User: The target is a bacterial MOSC domain-containing protein.

Target sequence: MNTETAAFVSAFATRAECDAALPYILDAPKDDVAIETLCFRPGYGERSFPERIQLSVARGIEGERWGVAPWLKLADGSGDPRIQVSILPKRIMDLCWRDRVNTPHPGDTMVADIDVTEDNMPVGTRLQIGSAVIEVSDKFNTACIKWKERYGGKSLRWLNHRPYRPLRLRGILCRVVQDGEIRATDRIRKQA

Starting minibinder: SAFSKMSEKELIELIAPIAEALEEAYDDSGGSSFSAKDPRMKDLAKSYDEIAKELIERYKKRKQ

Co-folded model of the target and the binder:
């Protein structure tokens, strides 16, 4: 068999592949999970994967882009706290991020294998992570043009599919409600 | 609906070609989300939405 017929690689996820993965995605653990990656974005296009980050109610992730150039602002021009921290489900990242050589990590604060659906984490759910506490906000995380550029338009349209909104396939956005430190070795736990 | 009588496997197998047809129509339109001009695509989009809703309802029940 020649290599032309055997080696078809680097295709973007199709919508059919995404829908087929949905049962697996929704079977993610509901609580008390490890952090897969901890990502820090001090400026546009900059990403690092530190061992720890500092969180504050007032400033979000210390030194991170939200404090200087937030993509969402309140009426007074200050950063909207609902977007200070993000969590991307690992199973979504693994489905969609196929060309890891030529495209960057999605840039979410944390990637973890956890169920972030509205049923599991209604708005106002608090998560203890290290000494910090974050709270799930009512800001829906819509996959944007950068997702399309990096991971393809088919997964973009799938993530933003209106009937799937309660599943929060693109992940969640949270505010900081207790100052603290998150280490890459910490776990994400719901507060009782 | 007829979808409520199908297994999860049958629903996944059914939604896949519908998803592919909708994506092909999207590509043919030059990337416009306005495929509503073709009545056959409108029916397929409706079917896609209905199957997706059935899958979601089943997953909600499983997650108690």
């Amino acid at each position: 068999m020649n290599t032309e017929t055997a080696a078809f690689v680097s295709a973007f996820a199709t919508r059919a592949e995404c829908d087929a993965a949905l049962p697996y995605i929704l079977d993610a653990p509901k609580d008390d999970v490890a952090i897969e990656t901890l990502c820090f974005r001090p400026g546009y296009g900059e990403r690092s994967f530190p061992e720890r980050i500092q969180l504050s109610v007032a400033r979000g992730i210390e030194g991170e882009r939200w404090g200087v150039a937030p993509w969402l602002k309140l009426a007074d021009g200050s950063g909207d706290p609902r977007i200070q921290v993000s969590i991307l489900p690992k199973r979504i990242m693994d489905l969609c991020w196929r060309d890891r050589v030529n495209t960057p990590h999605p840039g979410d604060t944390m990637v973890a294998d956890i169920d972030v659906t509205e049923d599991n984490m209604p708005v106002g759910t608090r998560l203890q992570i290290g000494s910090a506490v974050i709270e799930v906000s009512d800001k829906f995380n819509t996959a944007c043009i950068k997702w399309k550029e990096r991971y393809g338009g088919k997964s973009l349209r799938w993530l933003n599919h209106r009937p799937y909104r309660p599943l929060r396939l693109r992940g969640i956005l949270c505010r900081v409600v207790q100052d603290g430190e998150i280490r890459a070795t910490d776990r994400i736990r719901k507060q009782a | 609906s007829a979808f409520s009588k199908m297994s999860e496997k049958e629903l996944i197998e059914l939604i896949a070609p519908i998803a592919e047809a909708l994506e092909e129509a999207y590509d043919d339109s030059g990337g416009s989300s306005f495929s509503a001009k073709d009545p056959r695509m409108k029916d397929l989009a409706k079917s896609y939405d209905e199957i997706a809703k059935e899958l979601i309802e089943r997953y909600k029940k499983r997650k108690q």

Advisor: All structures and effects here are computed predictions, judged at the binding interface, rather than measurements.

User: Is E23->D + Y26->F + D49->Y in the binder deleterious to binding?

Advisor: No, it is predicted to be neutral, so the start remains the running best. Binder D23 keeps the salt bridges to target R15 and R157, while F26 still rests on R157 but loses the hydrogen bond. Binder Y49 settles against target P163, for no net benefit.

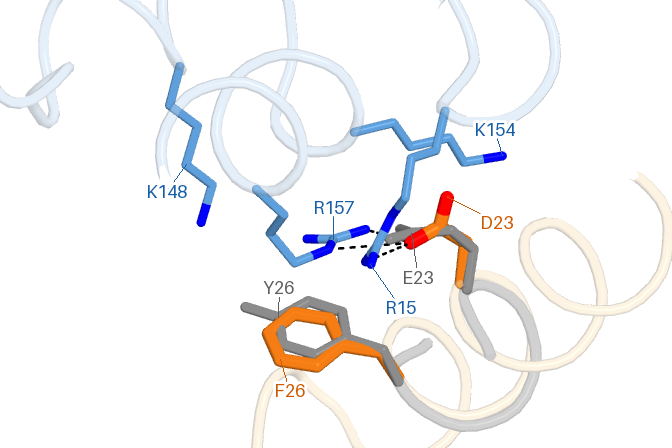
E23->D and Y26->F near target R15, K148, K154 and R157, with old side chains gray, new ones orange and target residues blue. In every panel, a dashed line is a polar contact in that particular model; a bond that most other predictions lack is treated as absent in the text.

User: If A52->S went into the binder, would the complex be more or less stable?

Advisor: Far more stable in the prediction, making this the running best. On helix 2, A52 lies against target Y164. Serine keeps that contact, reaches target P163 and hydrogen-bonds to H161. Its small hydroxyl probably supplies a polar partner without crowding the site.

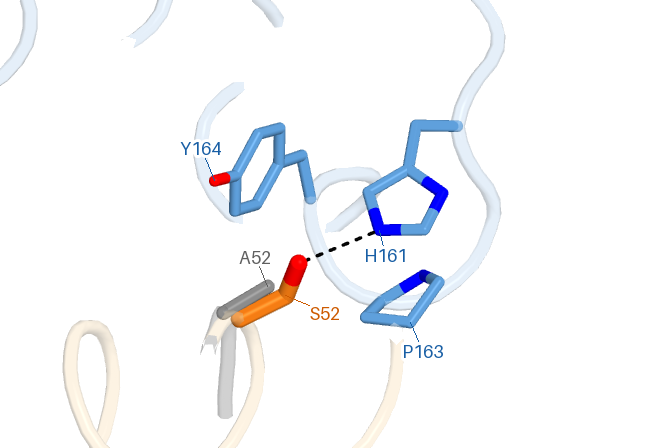
A52->S beside target H161, P163 and Y164.

User: Does the E20->A mutant hold on to the target more tightly?

Advisor: Seemingly not; its modelled grip stays similar, and the swap is dropped. On helix 1, E20 hydrogen-bonds to target T14 and the backbone of target A16. Alanine makes no lasting contact, so those bonds apparently contribute little.

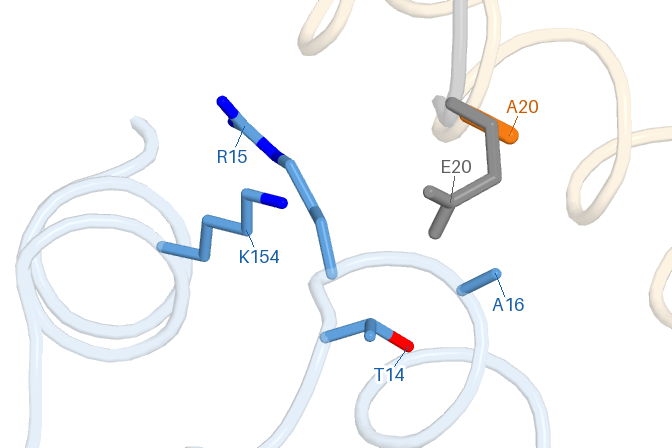
E20->A near target T14, R15, A16 and K154.

User: Is Y26->E deleterious to binding?

Advisor: Yes, it is predicted to be strongly deleterious, so Y26 stays. Its ring on helix 1 lies against target R157, whereas the mutant cannot be placed reliably. Since phenylalanine is tolerated in the first mutant, a broad ring may matter more here than an opposite charge.

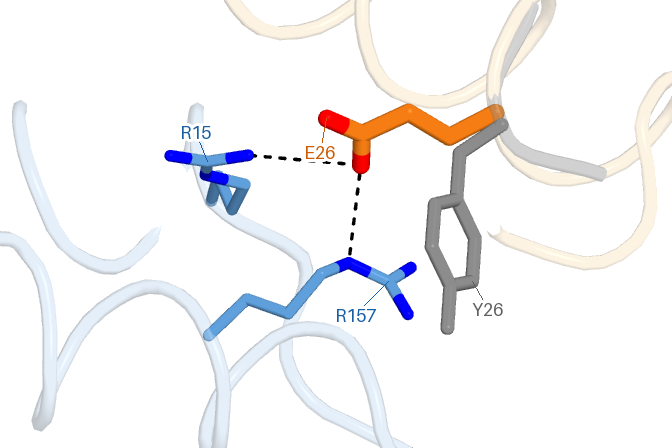
Y26->E with target R15 and R157.

User: Would E23->D + S52->A + Y59->R make the complex more or less stable?

Advisor: Far less stable, by prediction, and the mutant is discarded. Its binding arrangement is uncertain. The swaps remove the binder hydroxyls that bond to target H161 and D115, plus the ring against target L26. Undoing the helpful serine probably contributes, but the effects cannot be separated.

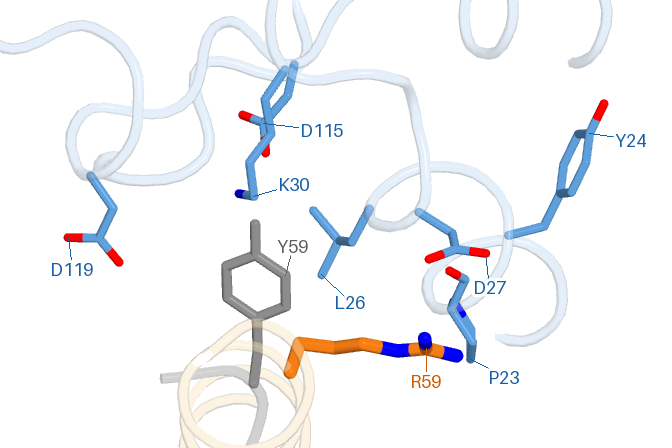
Y59->R amid target P23, L26, D27, K30 and D115.

User: Does the K63->R mutant grip more tightly?

Advisor: Seemingly not; predicted binding is similar, so K63 stays. At the end of helix 2, arginine adds a salt bridge to target D115 and a hydrogen bond to the backbone of target L26. Like lysine, it sits near the target's positive K30, which may limit any benefit.

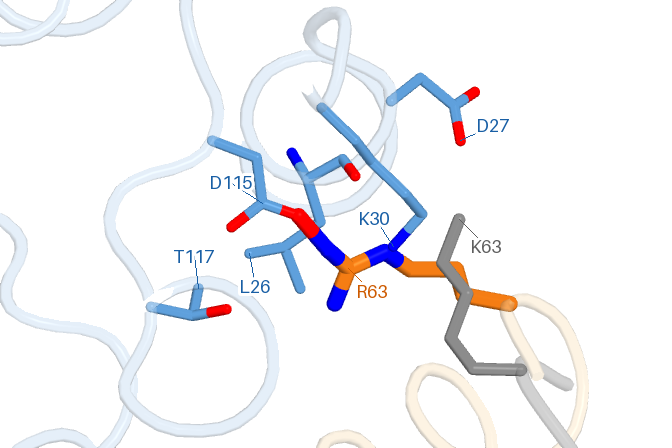
K63->R near target L26, K30 and D115.

User: Is E20->A + R40->Y + K53->E deleterious?

Advisor: Yes, computed binding weakens, and none is kept. Binder position 20 loses its hydrogen bonds, a neutral change on its own, and loop position 40 has no lasting contact either way. Binder E53 only grazes target P163, where K53 rests, making that swap a plausible but unproven cause.

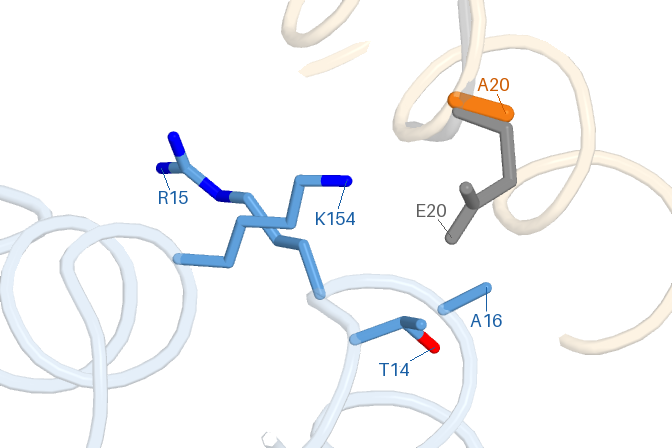
E20->A with target T14, R15, A16 and K154.

User: With Y48->R, would the complex be more or less stable?

Advisor: Far less stable in the model, so Y48 remains. This helix 2 tyrosine hydrogen-bonds to target R15 and D19 and nestles against both and H161. Arginine retains only the H161 packing and brings positive charge near R15, so lost bonds and repulsion probably both hurt.

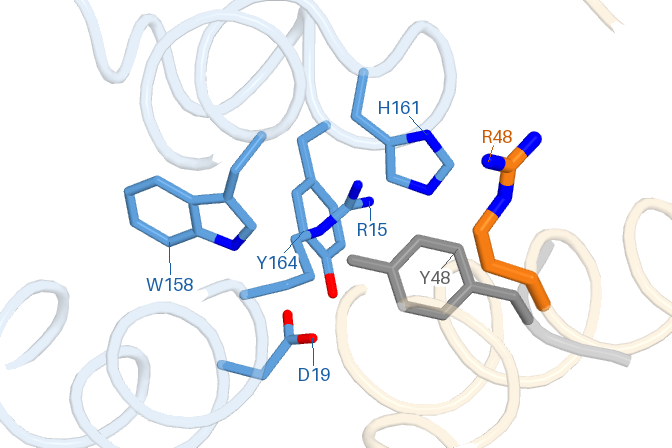
Y48->R among target R15, D19, W158, H161 and Y164.

User: Does the K60->R mutant hold on more tightly?

Advisor: Seemingly yes; predicted binding improves, and it becomes the running best. On helix 2, K60 hardly reaches target D119. Arginine forms a salt bridge there and leans on target P166. The charge is unchanged, so its longer reach and broader tip likely make the difference.

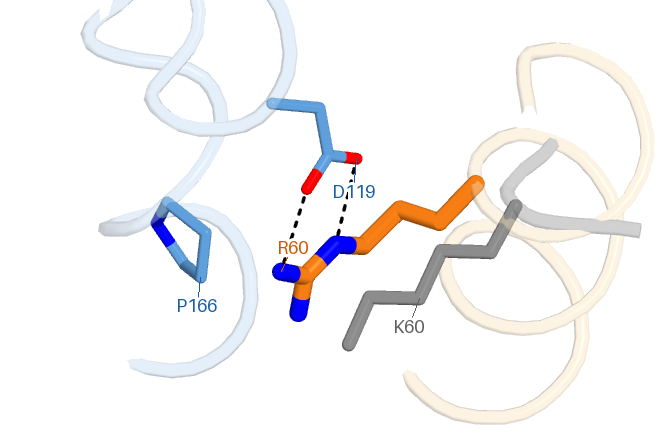
K60->R beside target D119 and P166.

User: Is A19->L + E23->M + Y48->F deleterious?

Advisor: Yes, severely so in the prediction, and it is set aside. No dependable placement emerges. Binder E23 loses the charge that pairs with target R15 and R157, and Y48 the hydroxyl that bonds to target R15 and D19. Leucine might also crowd R15, but no swap can be singled out.

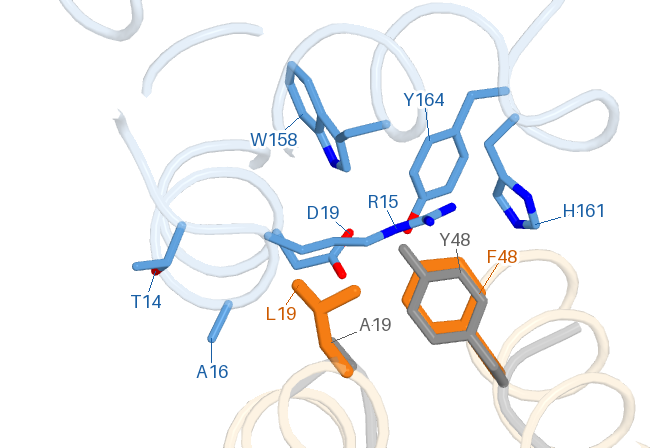
Y48->F and A19->L, laid onto the earlier design's pose, near target R15, A16, D19 and H161.

User: If the binder took A16->V, would the complex be more or less stable?

Advisor: More stable, as modelled, and the swap joins the running best. The helix 1 alanine only brushes the target's own A16, whereas valine sits against target D19 and A20. Its branched side chain probably fills spare room along that target helix.

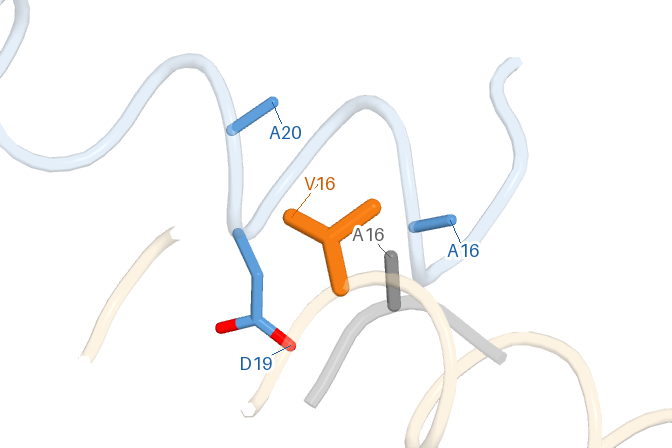
Binder A16->V facing target A16, D19 and A20.

User: Does the S32->K mutant hold on more tightly?

Advisor: Seemingly not; its computed grip is similar, and S32 stays. Neither residue makes a lasting target contact from this loop, so the added charge appears to lack a partner.

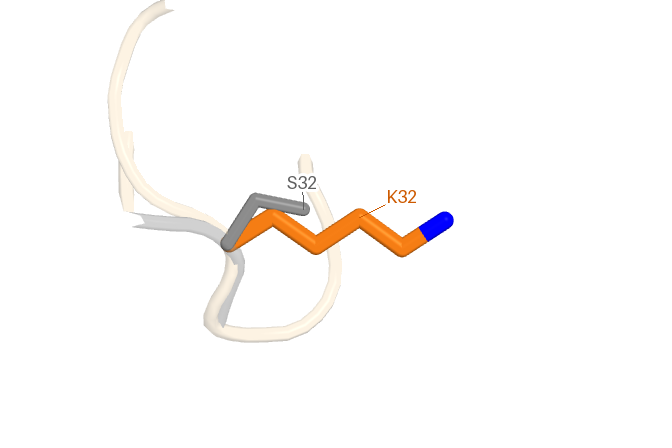
S32->K, with no target residue close enough to draw.

User: Is I15->M deleterious to binding?

Advisor: Yes, predicted binding is weaker, so I15 stays. Both residues touch target D19 from helix 1, but with methionine, binder V16 loses target D19 and A20, and binder A19 loses target A16. The longer chain may disturb how its neighbours sit, despite new contacts earlier in the helix.

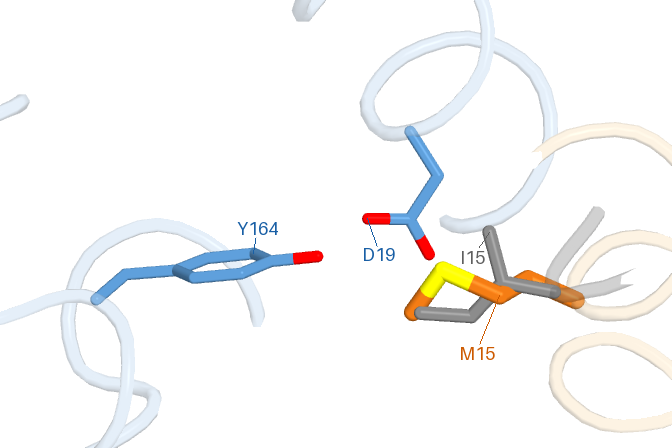
I15->M near target D19 and Y164.

User: Would E23->F leave the complex more or less stable?

Advisor: Far less stable, by prediction, and it is rejected. Phenylalanine still touches target R15 but gives up the salt bridges to R15 and R157 and the contact with K154. Binder Y26 also parts from target R157. A bulky nonpolar ring seems poorly suited to this spot among positive charges.

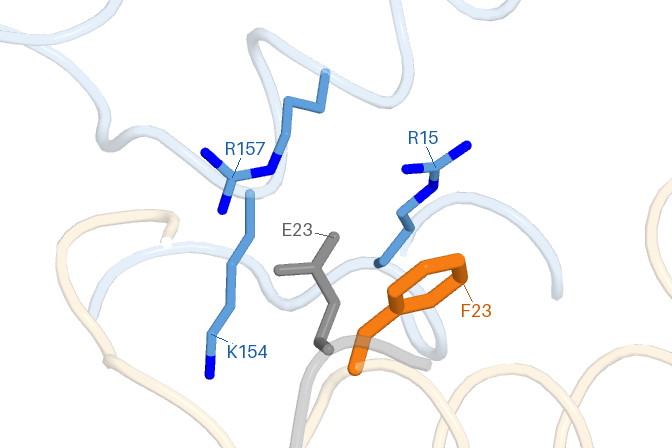
E23->F beside target R15, K154 and R157.

User: Does the E20->A + E23->D + A45->W mutant hold on more tightly?

Advisor: Seemingly yes; its predicted grip tightens, and all three swaps enter the running best. Binder position 20 stays marginal. Binder D23 trades the glutamate's salt bridges for hydrogen bonds to the backbone of target R15 and A16. On helix 2, W45 reaches target R15, where alanine has no lasting contact, and binder L22 joins it. Closer enclosure of R15 may explain the gain, though the tryptophan is never tested alone.

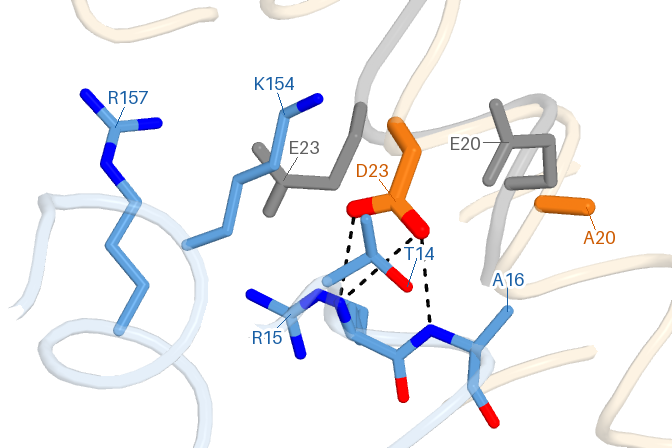
E23->D and E20->A near target T14, R15, A16, K154 and R157.

User: Is A36->S deleterious?

Advisor: No, it is neutral in the model and is not carried forward. This binder loop position stays clear of the target with either residue, so the hydroxyl presumably has nothing to engage.

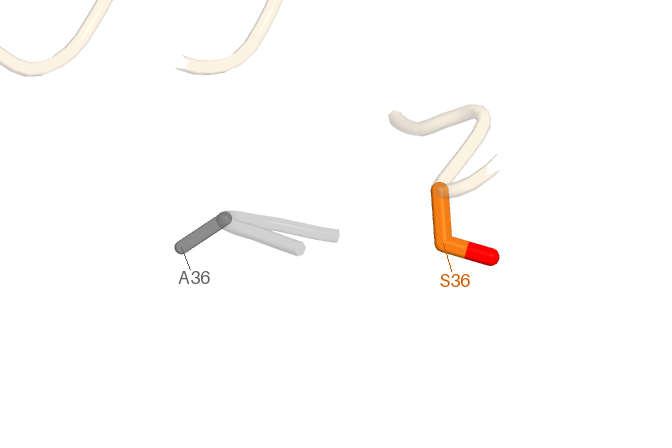
A36->S, with the old binder laid onto the new pose and no target residue near enough to draw.

User: With Y26->W + I56->V + Y59->I, would the complex be more or less stable?

Advisor: About equally stable, as computed, so the running best stands. Binder W26 keeps the tyrosine's contacts and adds target K148. On helix 2, V56 keeps target Y164 but loses L167, while I59 keeps target L26 and L167 but loses T117 and the bond to D115. Gains and losses may cancel.

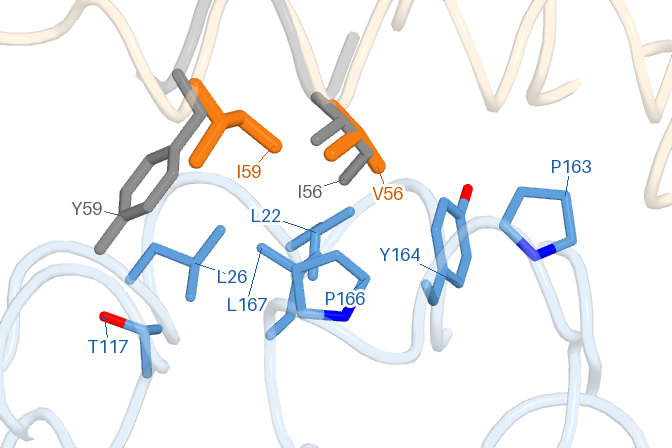
Y59->I and I56->V near target L26, T117, Y164 and L167.

User: Which design is best overall?

Advisor: The one carrying A16->V + E20->A + E23->D + A45->W + A52->S + K60->R. It is predicted to bind far better than the start, with a confidently modelled interface.

Final sequence: SAFSKMSEKELIELIVPIAAALDEAYDDSGGSSFSAKDPRMKDLWKSYDEISKELIERYRKRKQ

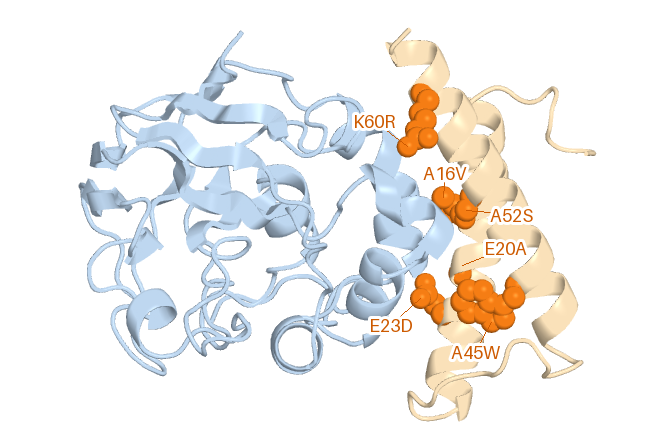
The whole final complex, with the target pale blue, the binder pale orange and side chains that differ from the start as orange spheres.

User: What does this target want from a binder?

Advisor: The predictions favor two helices that combine close packing with well-placed polar groups. Around the target's positive R15, K154 and R157, they favor an acidic residue at binder position 23, an aromatic ring at 26, and tyrosine at 48 to bond with target R15 and D19. Tryptophan at 45 fits too, though its support comes from a combined mutant.

The clearest single gains are serine at binder position 52, facing target H161; arginine at 60, reaching target D119; and valine at 16, against target D19 and A20. Isoleucine is preferred to methionine at binder position 15, and hydrophobic side chains at 56 and 59 cover target Y164, L167 and L26, with some apparent latitude in size.

The predictions argue against arginine at binder position 48, phenylalanine at 23 and glutamate at 26. The single swaps at 20, 32, 36 and 63 change little, even where a bond is gained or lost, so an extra contact alone is no assurance of tighter predicted binding.